The IDEAL domain-containing protein from Domibacillus poses a problem of mixed chemistry. At the site considered here, strands bearing aromatic side chains lie beside a helix that carries both aliphatic and charged groups. A binder has to shield nonpolar surface from water while leaving charges and backbone polar groups either solvated or paired.

The target sequence was: MIEYKNLSLHLSKDQLKSIVHDLAQQHYLIFWGFDRGTMILNIYHAAANNQFAFVRHRSTMELIYAKIVDDDVLIRLNRTIQFTDQAVQHEKKKTALSKEVRYKELDYYLSELHDYMKQGDMEKIAETKAILASLTTDAS

The starting design, a 94-residue minibinder, was: ELEFIAIIASGNGDLPESDDDLDEEGVIDLARRKPELYVDGVRQLLEVADHFGFSPAMLETLAEIGRVVADDSLSPAEQVDRIFDILEAYRRRQ

Modelled complex:
Amino acid sequence: MIEYKNLSLHLSKDQLKSIVHDLAQQHYLIFWGFDRGTMILNIYHAAANNQFAFVRHRSTMELIYAKIVDDDVLIRLNRTIQFTDQAVQHEKKKTALSKEVRYKELDYYLSELHDYMKQGDMEKIAETKAILASLTTDAS
Amino acid sequence: ELEFIAIIASGNGDLPESDDDLDEEGVIDLARRKPELYVDGVRQLLEVADHFGFSPAMLETLAEIGRVVADDSLSPAEQVDRIFDILEAYRRRQ
Repeated sequence: MIEYKNLSLHLSKDQLKSIVHDLAQQHYLIFWGFDRGTMILNIYHAAANNQFAFVRHRSTMELIYAKIVDDDVLIRLNRTIQFTDQAVQHEKKKTALSKEVRYKELDYYLSELHDYMKQGDMEKIAETKAILASLTTDAS
Repeated sequence: ELEFIAIIASGNGDLPESDDDLDEEGVIDLARRKPELYVDGVRQLLEVADHFGFSPAMLETLAEIGRVVADDSLSPAEQVDRIFDILEAYRRRQ
């Protein structure tokens, strides 16, 4: 069983229909549900449910959640899109982006601290040091 | 929580067509155009619903829907109307 909770993988409507058509040919039961505008796709076979959530955009469907318990579903998904590669790269990108944003914030506040120290603004120095301390503590 | 019951049975090639099948409005339109297909999909969902993690409130709602799809005195179109009324009542309770 594999689960991805914070995806942002875009499919065309035709790609999604191709995946669904392929799975329907393999005797999966396919059910659509909706939860506050999110489309929930359930792909069921042999007492196991594979679940996907999509956000509809003007021309694309954004896959935001995937729970896959059936290797055959995963294999067929990868035939149409490179899901495994994209999901792995998305998780790596999210981690790297989070680190990059934190480093950019550190750089900004270190520069601000330097300026406040030149100005002798003791109140701003203390405030900026507190911000920097919170950024380094949150890094773990 | 799922608040809507989708359509499709496996293996028969009776998939939603074209532009309408990928959102709630498209599913509602399909249910009105092909009510027998929608009701058949609902029956299949009801057979396996315990594998989907529905809330107790939604399971009660599905039981109401089950009585509608089992009522042979209703046409498929009437069954769709009743199912939509049941789902709307569920939404109001949320």

Every structure and every effect on binding described here was computed, not measured. Each mutant was made from, and compared with, the best design up to that point, called the reference. Mutations always refer to the binder.

There was reason to expect that E1S/L15V would make binding stronger. In the binder's long N-terminal loop, Leu15 had rested against target Ala24, whereas Val15 met Val20 and His21 on the same target helix. Ser1 gave up the marginal contact of Glu1 with target Asp35, perhaps easing repulsion. Elsewhere, binder Glu3 gained a salt bridge to target Arg36, and the loop backbone gained hydrogen bonds to target His21 and Trp32. Neither mutation could be credited alone, and both entered the reference.

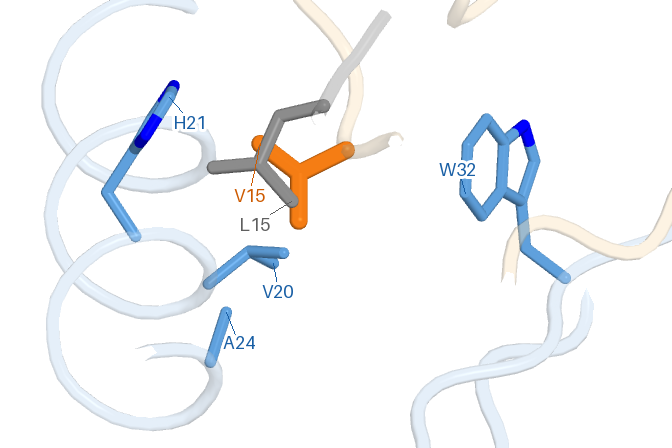
L15V is shown with the old side chain in gray, the new one in orange, and target Val20, His21, Ala24 and Trp32 in blue. Only one of the repeated predictions is pictured each time, with dashes for its possible hydrogen bonds; some don't hold up in repeat predictions, and the text doesn't count them.

On this prediction, L2K/H51F would make binding much weaker. Binder Leu2 had lain against target Ile40, while His51, in the binder's second helix, had contacted target Tyr44 and hydrogen-bonded to the backbone of Ala47. The mutant could not be placed reliably on the target. Lysine would bring charge to a nonpolar contact and a phenyl ring could not make the hydrogen bond, so either might have been responsible.

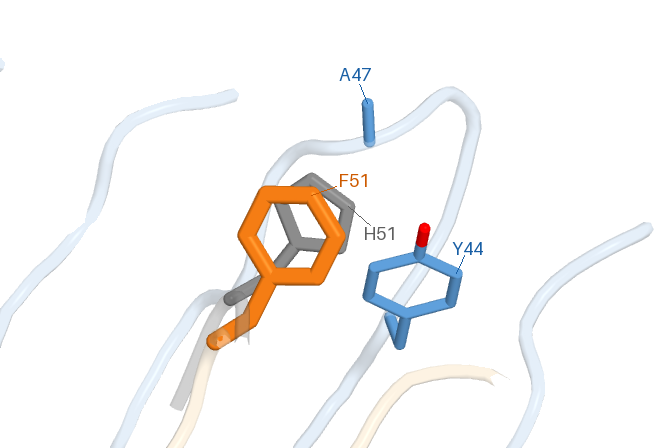
H51F is shown with target Tyr44 and Ala47.

Given D14E/L22G, predicted binding dropped. Leu22 in the binder loop had nestled among target Lys13, Leu16, Met39 and Met61, but glycine only grazed target Trp32, and the binder shifted. Binder position 14 lost only a faint contact with Trp32. Removing a hydrophobic anchor, and loosening the backbone with it, seemed the likelier cause.

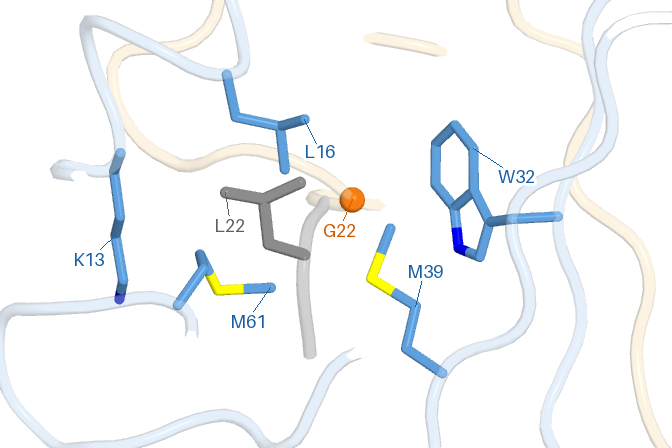
L22G is shown with target Lys13, Leu16, Trp32, Met39 and Met61.

For V15Q/L22F, the computed binding outlook was strongly negative. Polar Gln15 did not keep valine's hold on target Val20 and His21. The larger Phe22 retained target Leu16 and Met39 but exchanged Lys13 and Met61 for Lys17, Val20 and Trp32. Binder Pro16 meanwhile came off Trp32, suggesting that the pair had disturbed the seating of the loop.

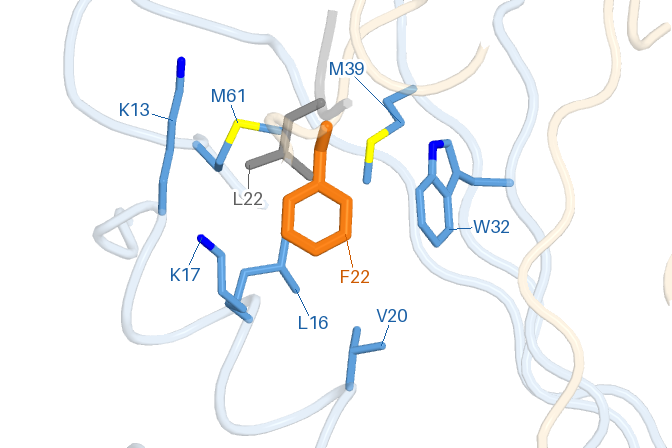
L22F is shown with target Lys13, Leu16, Lys17, Val20, Trp32, Met39 and Met61.

E17D/L22F was expected to make binding neither stronger nor weaker, and the reference was kept. Binder residue 17 remained peripheral, Phe22 lay against target Leu16, Lys17 and Met39, and the salt bridge to target Arg36 disappeared. Phenylalanine could thus be tolerated, which cast suspicion on V15Q in the preceding mutant, although neither had been tested alone.

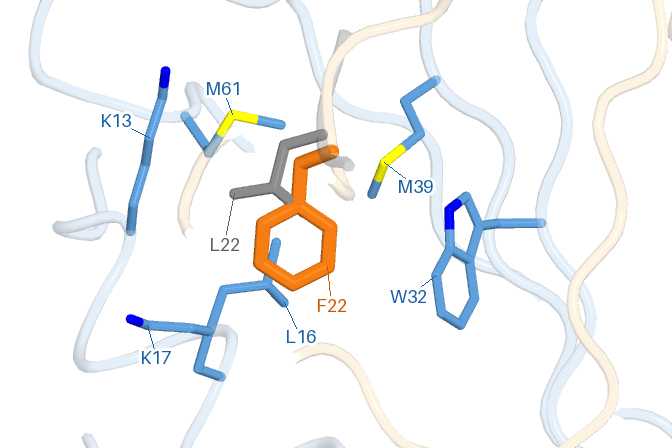
L22F is shown with target Lys13, Leu16, Lys17, Trp32, Met39 and Met61.

According to the prediction, E3R/D23A would weaken binding. Both mutations removed salt bridges from the binder loop: Arg3 found no steady partner in place of target Arg36, and Ala23 still touched target Arg56 but could not pair with its charge. Acidic side chains probably suited these arginines better, though their separate contributions were unresolved.

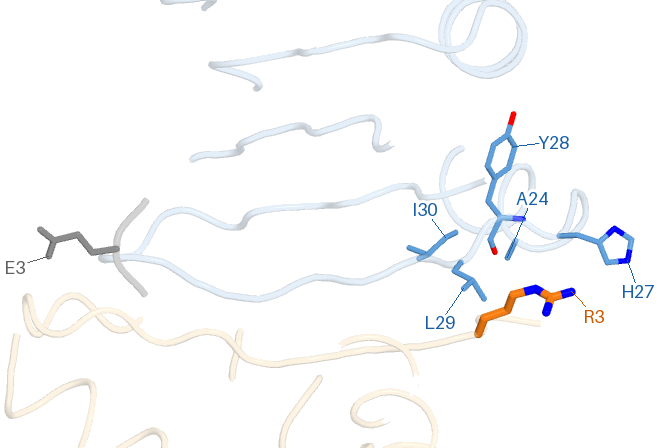
E3R is shown with target Ala24, His27, Tyr28, Leu29 and Ile30, the old binder laid onto the new pose.

With I5H/L22Y, modelled binding fell sharply. Binder Ile5 had only skirted target Gly33, Phe34 and Asp35, whereas Leu22 had occupied the patch around target Leu16 and Met39. No dependable bound arrangement emerged for the mutant. Burying a tyrosine hydroxyl there might have been costly, but an effect of His5 could not be excluded.

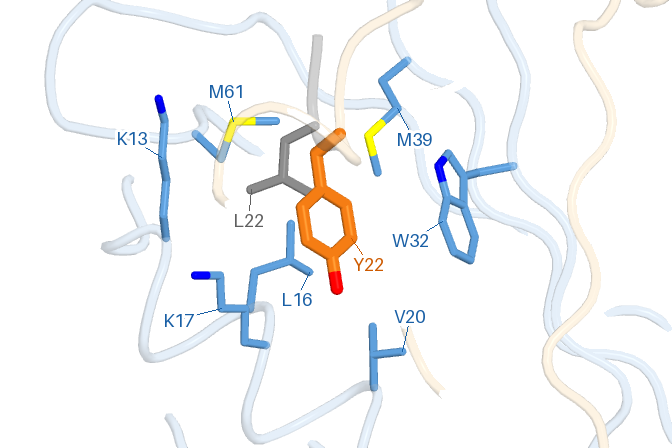
L22Y is shown with target residues including Lys13, Leu16, Met39 and Met61.

The predicted outlook for E3N/D21M was neutral, and neither mutation was retained. Asn3 lost the salt bridge to target Arg36. Met21, also in the binder loop, preserved the backbone hydrogen bond to target Trp32 and added nonpolar contact with that residue and Val20. Either the bridge mattered little or the new packing made up for it.

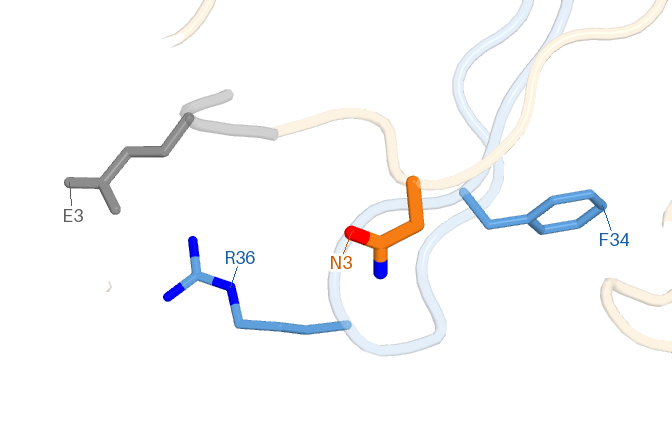
E3N is shown with target Phe34 and Arg36, the old binder laid onto the new pose.

There were grounds to expect weaker binding from A6Y/D19S. In the binder loop, Ala6 had fitted against target Phe34, which the bulky tyrosine merely brushed. Ser19 stayed against target Lys13 and removed a like charge from near target Asp14, but forfeited the salt bridge to target Lys17. Backbone hydrogen bonds to target His21 and Trp32 also vanished, so poorer fit and lost charge pairing may both have contributed.

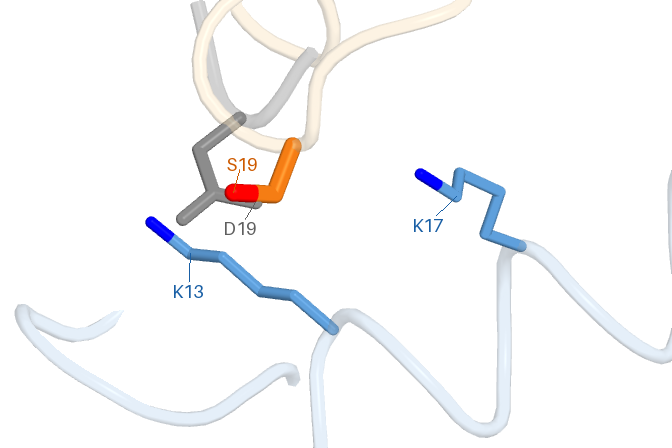
D19S is shown with target Lys13 and Lys17.

On this prediction, L2Y/D14L would make binding stronger. Tyr2 lay against target Asp35, where leucine had contacted Ile40. Leu14 had no steady partner, and the aspartate it replaced had scarcely reached target Trp32. These contacts did not readily explain the gain. Both mutations joined E1S/L15V in the reference.

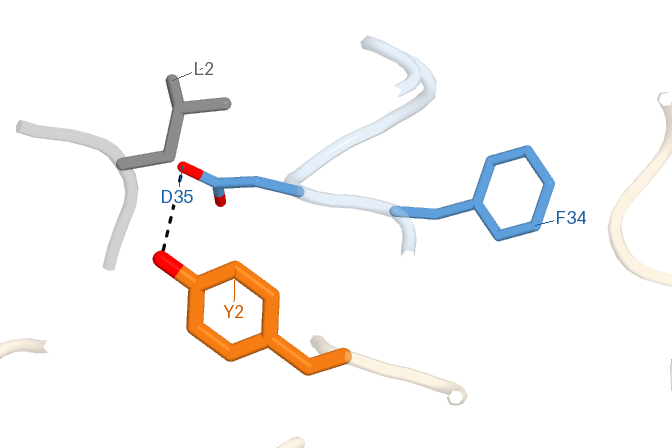
L2Y is shown with target Phe34 and Asp35, the old binder laid onto the new pose.

Computed binding dropped steeply given P16N/D23V. Binder Pro16 had sat against target Lys17, Val20 and Trp32, with its backbone hydrogen-bonded to His21; asparagine kept only a glancing contact with Lys17. Val23 lost the salt bridge to target Arg56. The loop had given up both a rigid nonpolar ring and a charge pair, and either loss could have mattered.

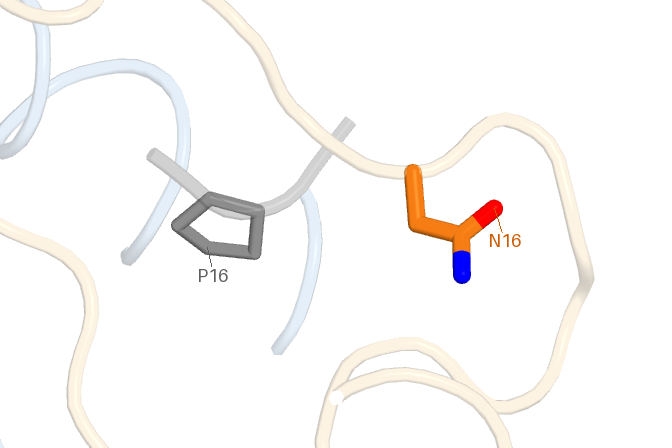
P16N is shown with the old binder laid onto the new pose and no target residue close enough to draw.

For S18Y/L22P, the modelled outlook was strongly negative. Binder Ser18 had hardly reached target Lys17, and tyrosine made no lasting contact. Pro22 replaced leucine's packing against target Lys13 and Leu16 with slight contacts to Lys13, Trp32 and Met39, while binder Pro16 left target Lys17 and Trp32. A short, constrained residue at position 22 plausibly distorted the loop.

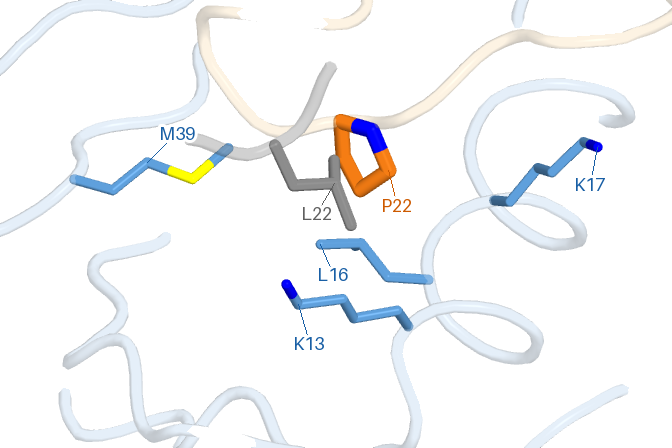
L22P is shown with target Lys13, Leu16, Lys17 and Met39.

There was reason to expect that Y2N/P16V would make binding far weaker. Asn2 only grazed target Asp35. Val16 kept target Lys17 and Trp32 but lost Val20 and the hydrogen bond to His21. The binder shifted, drawing its Gln44 and Val48 off target Phe31. Nonpolar character alone may not have replaced proline's shape, although Y2N could have shared the blame.

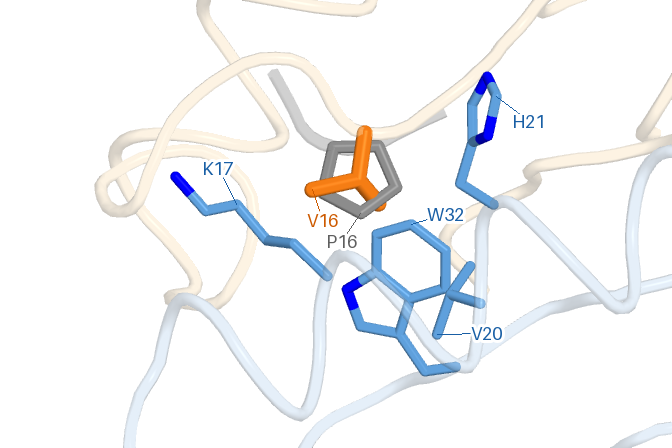
P16V is shown with target Lys17, Val20, His21 and Trp32.

As predicted, binding with E17W/F52I would be little different, so the reference stood. Unlike the peripheral glutamate, Trp17 spread across target Lys17, Val20, Trp32, Met39 and Leu41, taking over surface from binder Pro16. In the second helix, Phe52 had covered target Phe31, Asn42, Tyr44 and Asn49, of which isoleucine kept only Asn49. Gains and losses may have cancelled.

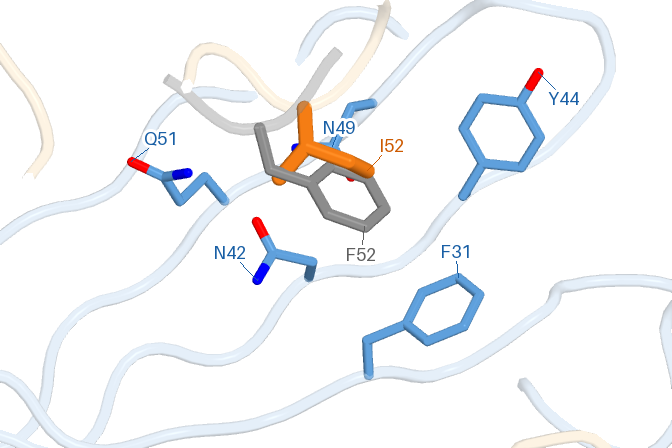
F52I is shown with target Phe31, Asn42, Tyr44, Asn49 and Gln51.

Given A9I/P16D, predicted binding fell greatly. In the binder loop, Ile9 improved on alanine's slight contact by meeting target Trp32 and forming a backbone hydrogen bond with Ile30. Asp16, however, kept none of proline's contacts, and binder Asp19 lost its salt bridge to target Lys17. A carboxylate was probably ill suited to the largely nonpolar seat of proline.

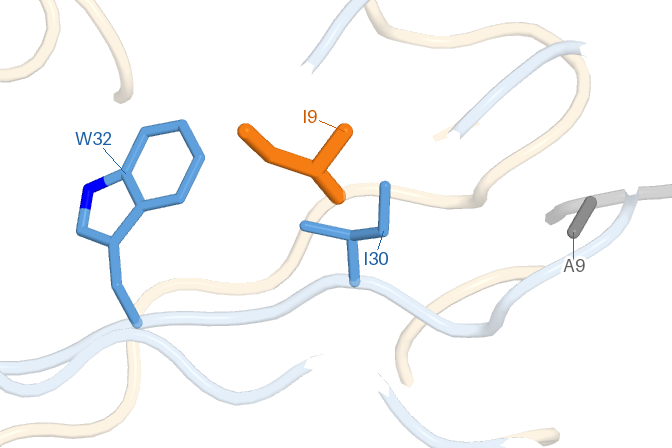
A9I is shown with target Ile30 and Trp32, the old binder laid onto the new pose.

The computed binding outlook for V15L/V27A was positive, and both mutations were carried forward. Leu15 reached target Ala24 as well as His21. In the binder's first helix, Ala27 met target Trp32 in addition to Phe34, perhaps because a smaller side chain allowed a closer approach. New hydrogen bonds linked binder Leu14, Glu17 and Glu24 to target Trp32, Lys17 and Gly37, respectively. Since opposite exchanges at position 15 had each appeared in a favorable pair, neither leucine nor valine was established as superior.

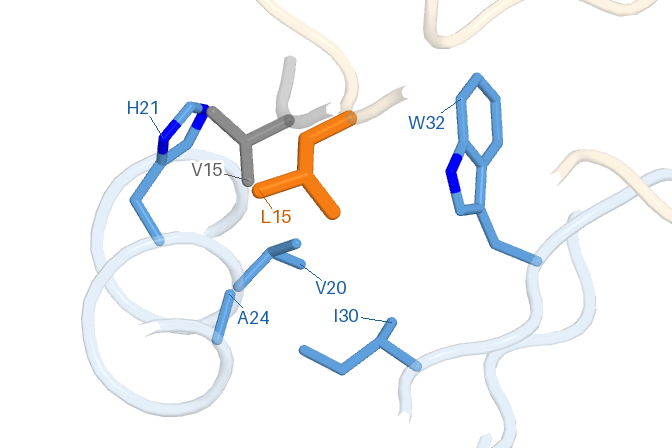
V15L is shown with target Val20, His21, Ala24, Ile30 and Trp32.

L15D/F52M was expected to make binding weaker. Met52 retained phenylalanine's partners on the target. Asp15 made a backbone hydrogen bond to target Lys17 but abandoned His21 and Ala24, and neighboring binder Pro16 lost target Val20 and its bond to His21. The contacts pointed toward the charge at position 15, without clearing methionine.

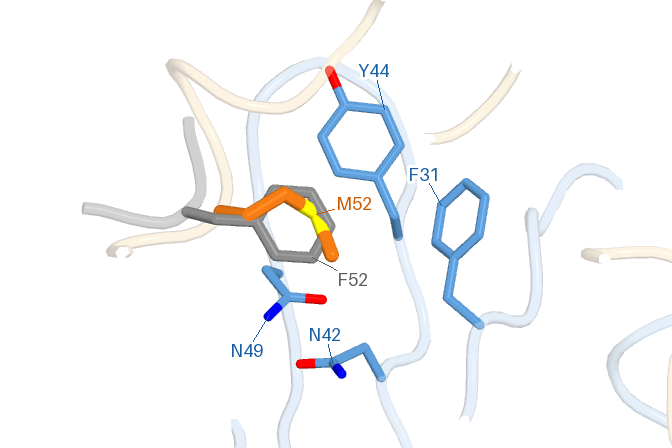
F52M is shown with target Phe31, Asn42, Tyr44 and Asn49.

On this prediction, L22I/A27Y would weaken binding. Ile22, branched nearer the backbone, kept target Lys13 and Met61 but lost Leu16, Lys17 and Met39. Tyr27 still met target Trp32 and Phe34, yet binder Leu30 left Trp32 and binder Glu24 lost its bond to target Gly37. Poorer fit at position 22 and crowding at 27 were both plausible.

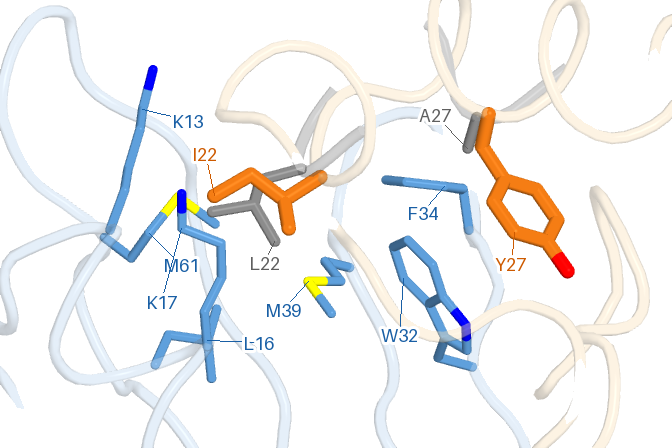
L22I/A27Y is shown with target Lys13, Leu16, Lys17, Trp32, Phe34, Met39 and Met61.

The best design overall carried E1S/L2Y/D14L/V27A, with position 15 back at leucine. It was predicted to bind far better than the starting design, through a confidently modelled interface.

Its sequence was: SYEFIAIIASGNGLLPESDDDLDEEGAIDLARRKPELYVDGVRQLLEVADHFGFSPAMLETLAEIGRVVADDSLSPAEQVDRIFDILEAYRRRQ

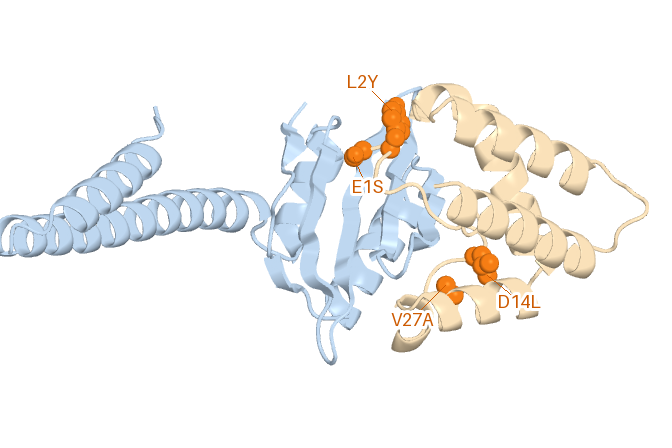
The final complex is shown with the target in pale blue, the binder in pale orange, and side chains that differ from the start as orange spheres.

Taken together, the predictions favored a binder loop that laid well-shaped nonpolar side chains against the target helix and nearby strands: leucine or valine at 15 beside target His21, proline at 16 against target Val20 and Trp32, and leucine at 22 among target Leu16, Met39 and Met61, where phenylalanine was tolerated in one pairing. They also favored keeping binder Asp19 and Asp23 near target Lys17 and Arg56, and preserving the loop's backbone hydrogen bonds.

From the binder helices, the preferred design placed small Ala27 against target Trp32 and Phe34, and Leu30 against Trp32. Binder Gln44, Leu45, Val48, His51 and Phe52 covered the surface around target Phe31 and Tyr44, although of this group only positions 51 and 52 were varied. With the caution that every mutation had a partner, the predictions disfavored polar residues at binder position 15, replacement of Pro16, glycine, proline, tyrosine or isoleucine at 22, a bulky ring at 6 or 27, and loss of the acidic groups at 19 and 23.